Student: The target is an SHSP domain-containing protein from Mesangiospermae.

Target sequence: MSLIRSLFATPFSTDVYGSNNEISTFANVEVDWKETPEAHVFKADLPGLKKEEVKVEIEEGRVLQISGERSVEDEEKNDKWHRMERGRGKFVRKFWLPENAKVDEVKASMENGVLTVTIPKAEEKKPEVKAIEITGA

Starting binder: ESLEEEVLEVLADPDIPPSSRAGARELLRLIRENGGRPPIEMSFFFDDEGPYASFIFADGTVIRLTPQ

The two are predicted to dock like this:
């Protein structure tokens, strides 16, 4: 069952926002995307996640997908919760990469709860100058 | 399978909740207004209250689905 089909199996409230500068992502997964002259760089704040709980994938040759799940803390029979505020759940973030991204050269690393995905940019090709022979009588 | 095709399959399912059908219609409308091209960003989150989704289109339009 696709992610989209699973999404619509439950009731929703739907909101549509115009082309203003509103933030529409969900608070438990914050991702920055920066483009430098050499690369596209994504940084995701994923505190408490092990790298085995996070996936970085290229979907259909052009879509960067970052996904994972925050595990439920182990609970023993006699435990009592006084406060539970740490985020729990599954997340999927998808980004449509520009044509200049070298999707075959993606590198990902995770340190101190920060995932870094680096995608080099293709070199700009300069047009060749072709000399056209002038012929004539 | 394109996002538009997946949304059309959702709309063909008679058993989805009415509010989800309304949301799928809105998403389909926005995809078509975007020339049938997919959103530039998609965000999904799943917790105890259910799924959340956000779709951002090239013109800056955003559609957001939150659990009832």

Tutor: Every structure and binding outcome here is computed rather than measured.

Student: The first candidate combines P17->S in a binder loop with F46->P in strand 1. What happens?

Tutor: Predicted affinity is lower. Binder P17 rests against target A9, T10 and P11, whereas serine only grazes P11. Proline at 46 lacks an amide hydrogen, and both the backbone hydrogen bond to target K90 and the contact with target L3 disappear. Either mutation could be responsible. The starting design remains the template, our best so far.

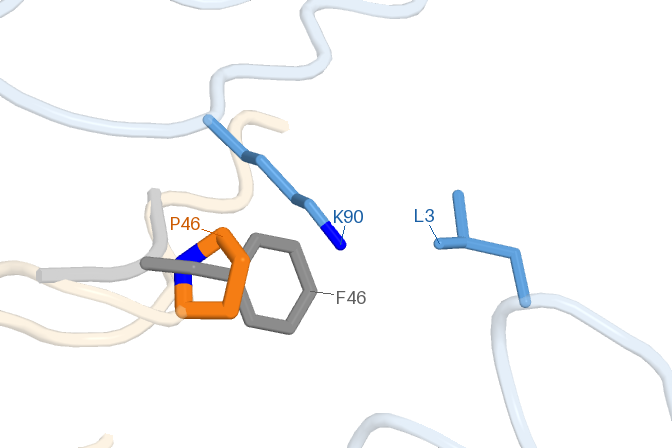
F46->P near target L3 and K90, with the old side chain gray, the new one orange and target residues blue. Throughout, dashed lines are the polar contacts of just the one model drawn; the description keeps to bonds found in a majority of the models.

Student: What about V10->F in helix 1 with L65->S in strand 3?

Tutor: A large predicted loss, with no reliable model of the complex. In the template, both residues touch target F8, and L65 also meets L7, F12 and T14. Phenylalanine may crowd this patch, or serine may strip away its hydrophobic cover.

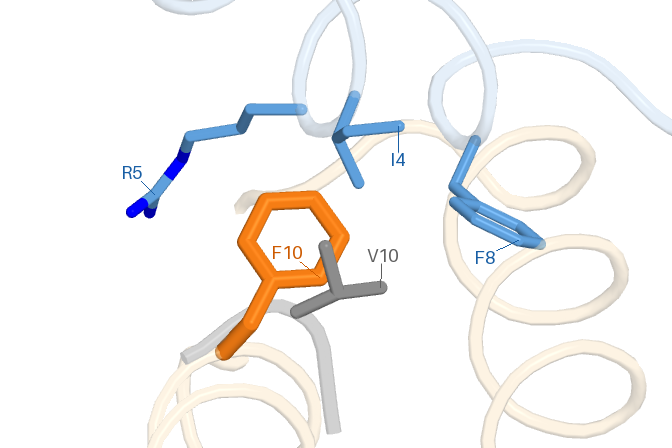
V10->F overlaid on the template's pose, near target I4, R5 and F8.

Student: And I63->L, in strand 3?

Tutor: It is predicted to be neutral. Leucine keeps the contact with target T14, while both this position and binder L30 lose touch with target V16, apparently at little cost. The template keeps isoleucine.

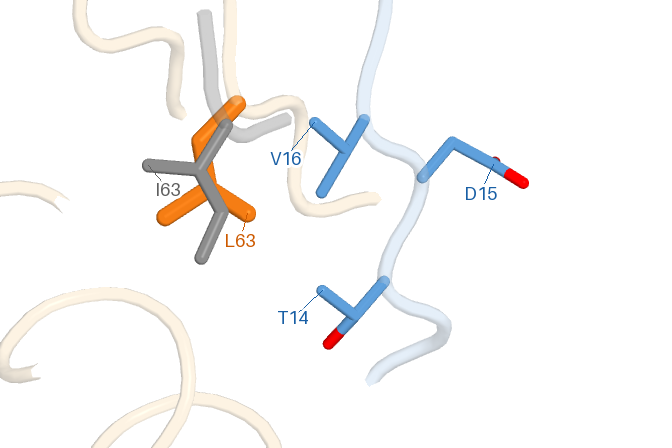
I63->L beside target T14, D15 and V16.

Student: How does E41->D in strand 1 fare?

Tutor: Predicted affinity is about the same, so the template stands. Although shorter, aspartate preserves the salt bridge to target R93 and the contact with F95.

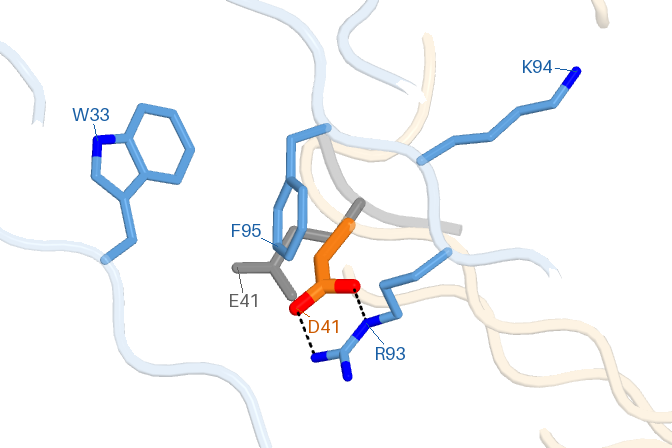
E41->D with target W33, R93, K94 and F95.

Student: And E41->R?

Tutor: That is predicted to diminish binding sharply, and the binder's placement becomes uncertain. Arginine would put a positive charge where an acid pairs with target R93. Since aspartate is tolerated, charge probably matters more here than exact length.

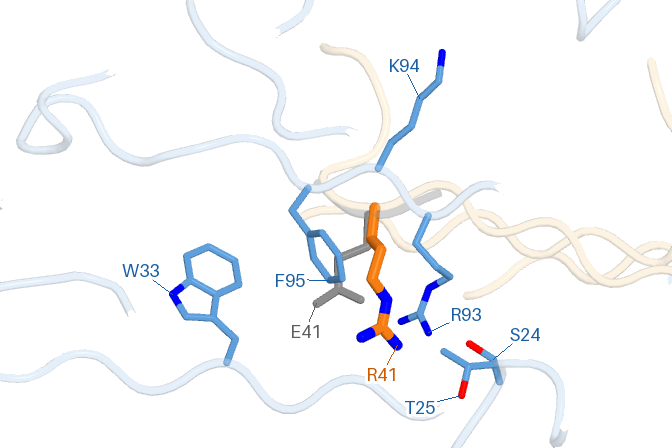
E41->R overlaid on the template's pose, near target S24, T25, W33 and R93 to F95.

Student: What does Y52->V do in strand 2?

Tutor: It is predicted to be deleterious. Tyrosine lies against target F26, but valine makes no consistent contact with the target, presumably because it is too short.

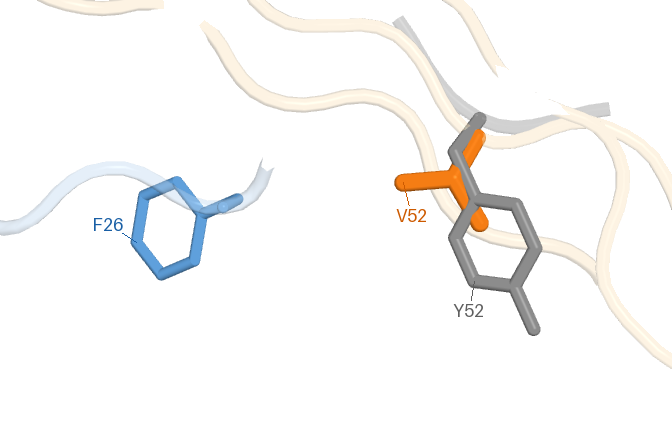
Y52->V near target F26.

Student: What about S43->N, in strand 1?

Tutor: This is predicted to boost binding. Serine simply touches target R93. Asparagine keeps that contact, adds a hydrogen bond to R93 and reaches target T25, so its longer, polar side chain seems to suit the site. This candidate becomes the template.

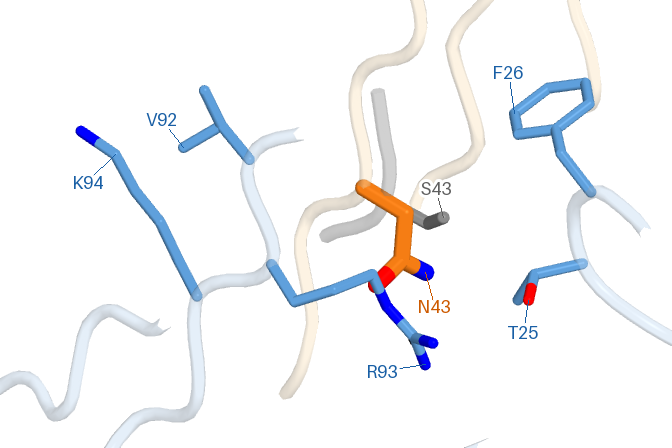
S43->N among target T25, F26, V92, R93 and K94.

Student: And P17->A in the loop?

Tutor: Predicted binding hardly changes, and the template keeps proline. Alanine still touches target P11 but gives up A9 and T10, and binder S20 loses its hydrogen bond to the backbone of target F8. Those contacts appear dispensable.

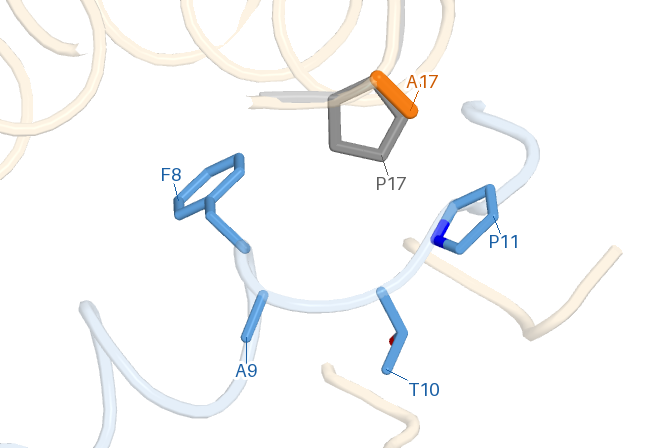
P17->A beside target F8, A9, T10 and P11.

Student: How about E9->R in helix 1 with S54->D in strand 2?

Tutor: Together they are predicted to be neutral, and neither is kept. Binder E9 forms a salt bridge with target R5, which the new arginine only brushes. Aspartate at 54 touches target F26, as serine does. The bridge may matter little, though opposing effects could be cancelling.

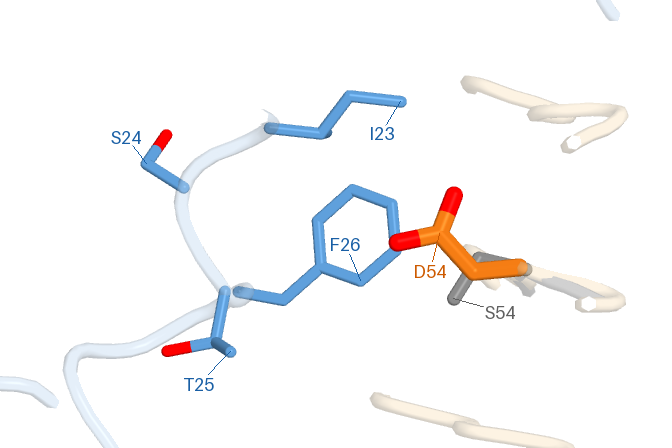
S54->D beside target I23, S24, T25 and F26.

Student: What happens with F44->A in strand 1 plus I63->L?

Tutor: Predicted affinity is higher, and both enter the template. Alanine gives up phenylalanine's side-chain contacts with target L3, I4 and V92 but retains the backbone hydrogen bond to V92. L63 again touches target T14 and loses V16. Meanwhile, binder M42 reaches target I4, P39 meets W96, and N43 hydrogen-bonds to the backbone of T25.

Student: Which mutation accounts for that?

Tutor: I63->L alone is predicted to be neutral on the earlier template, which points toward F44->A, though that is never tried alone. Removing the ring may let its neighbors settle against the target.

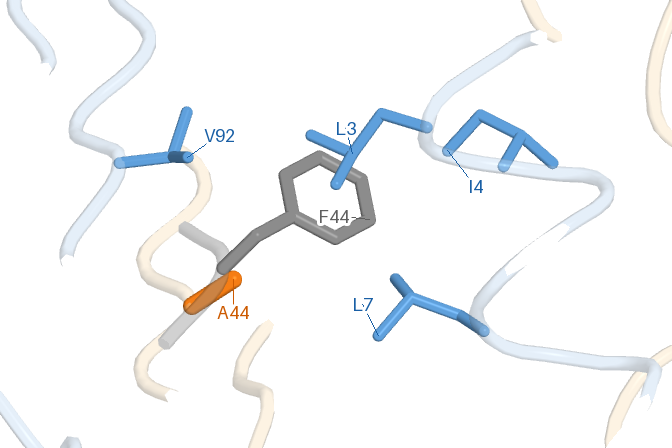
F44->A near target L3, I4, L7 and V92.

Student: And F46->L, further along that strand?

Tutor: A predicted loss. Leucine preserves the backbone hydrogen bond to target K90 but loses phenylalanine's side-chain contacts with L3 and K90. The backbone bond alone seems insufficient, and the broad aromatic ring probably fills this site better.

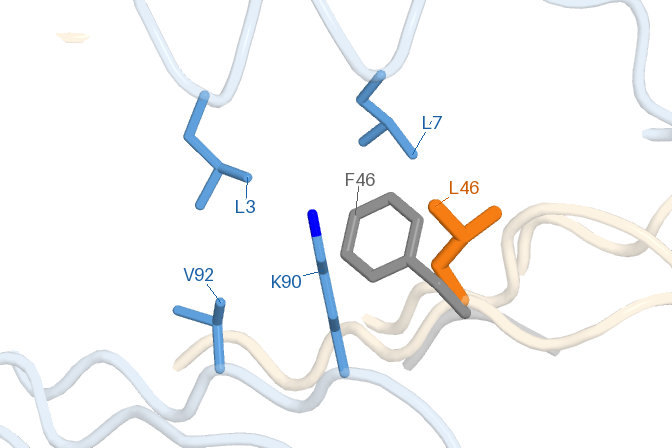
F46->L with target L3, L7, K90 and V92.

Student: What about A53->L in strand 2?

Tutor: Predicted affinity stays about level, so alanine remains. Leucine keeps the contact with target L7 and adds F12, but binder S20 loses touch with F12, M42 with I4, and F46 with L3. The extra bulk seems mostly to trade one contact for another.

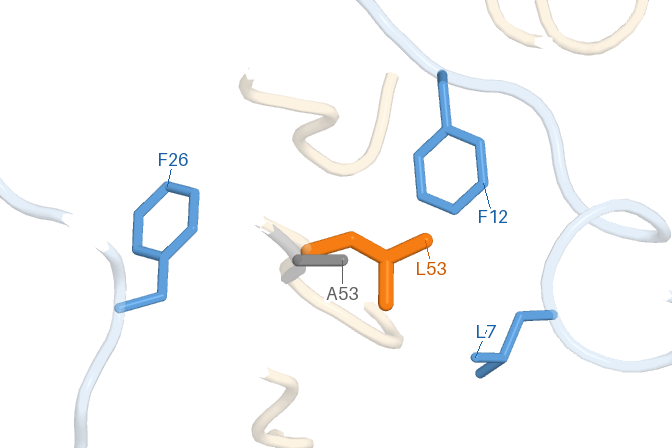
A53->L near target L7, F12 and F26.

Student: And I16->T, in the loop before helix 2?

Tutor: It is predicted to be neutral and is not carried forward. Both side chains only skim target F8, so hydrophobicity here probably contributes little.

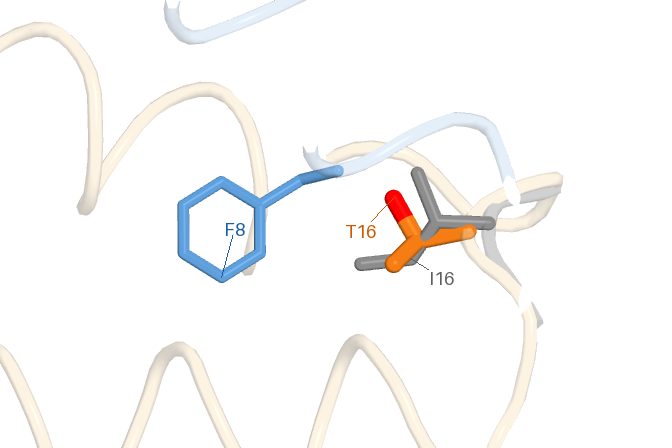
I16->T near target F8.

Student: How does Y52->R fare in strand 2?

Tutor: It is predicted to be beneficial and joins the template. Like tyrosine, and unlike valine, arginine reaches target F26. Binder F45 also regains contacts with target K90 and F91. Arginine's positive charge can interact favorably with an aromatic ring, but the contacts do not establish that as the cause.

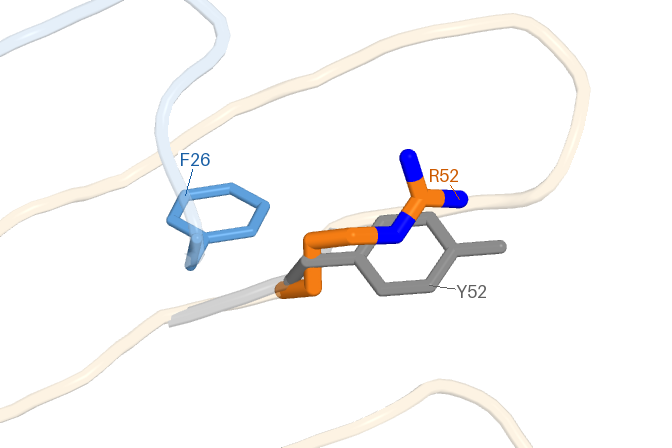
Y52->R beside target F26.

Student: What about S20->A, in helix 2?

Tutor: There is no clear change in predicted binding, and serine stays. Alanine cannot make serine's hydrogen bonds to the backbone of target F8 and T10, but still nestles against F8 and F12. A small side chain may be enough.

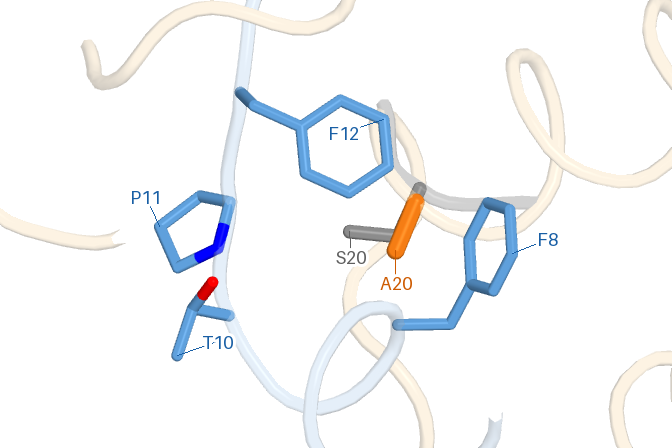
S20->A with target F8, T10, P11 and F12.

Student: And G23->A, in the same helix?

Tutor: That is predicted to be neutral too, leaving the template unchanged. Glycine only grazes target F8, F12 and T14. The added methyl group sits against F8, but binder S20 loses contact with F12, which may offset it.

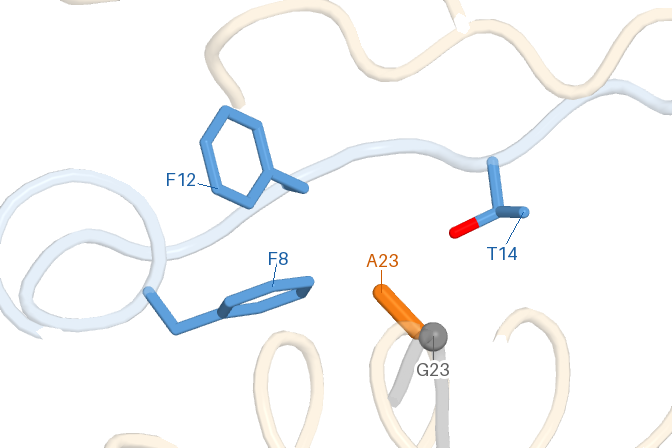
G23->A near target F8, F12 and T14.

Student: Which design is best overall?

Tutor: The one carrying S43->N, F44->A, Y52->R and I63->L. Its predicted affinity is far higher than the starting design's, and its interface is modelled with confidence.

Final binder: ESLEEEVLEVLADPDIPPSSRAGARELLRLIRENGGRPPIEMNAFFDDEGPRASFIFADGTVLRLTPQ

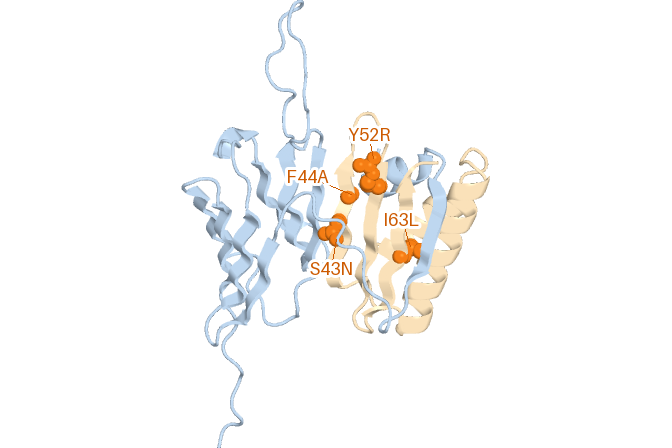
The final complex, with the target pale blue, the binder pale orange and side chains that differ from the start as orange spheres.

Student: So what does this target want from a binder?

Tutor: The predictions favor backbone pairing along two strands: binder 40 to 46 with target K90 to W96, and binder 62 to 66 with target S13 to Y17. Hydrophobic binder residues such as V10, L27, F55 and L65 cover target I4, L7, F8 and F12.

Among side chains, the predictions favor an acid at binder 41 and asparagine at 43, both facing target R93, and phenylalanine at 46 against L3 and K90. Position 52 needs enough length to reach target F26, with arginine the best tried. Alanine at 44 is favored, at least alongside leucine at 63.

They disfavor arginine at 41, leucine at 46 and valine at 52, as well as the pairs P17->S with F46->P and V10->F with L65->S. Modest changes at 16, 17, 20, 23, 53 and 63 are predicted to matter little, so an added contact is no guarantee of a gain.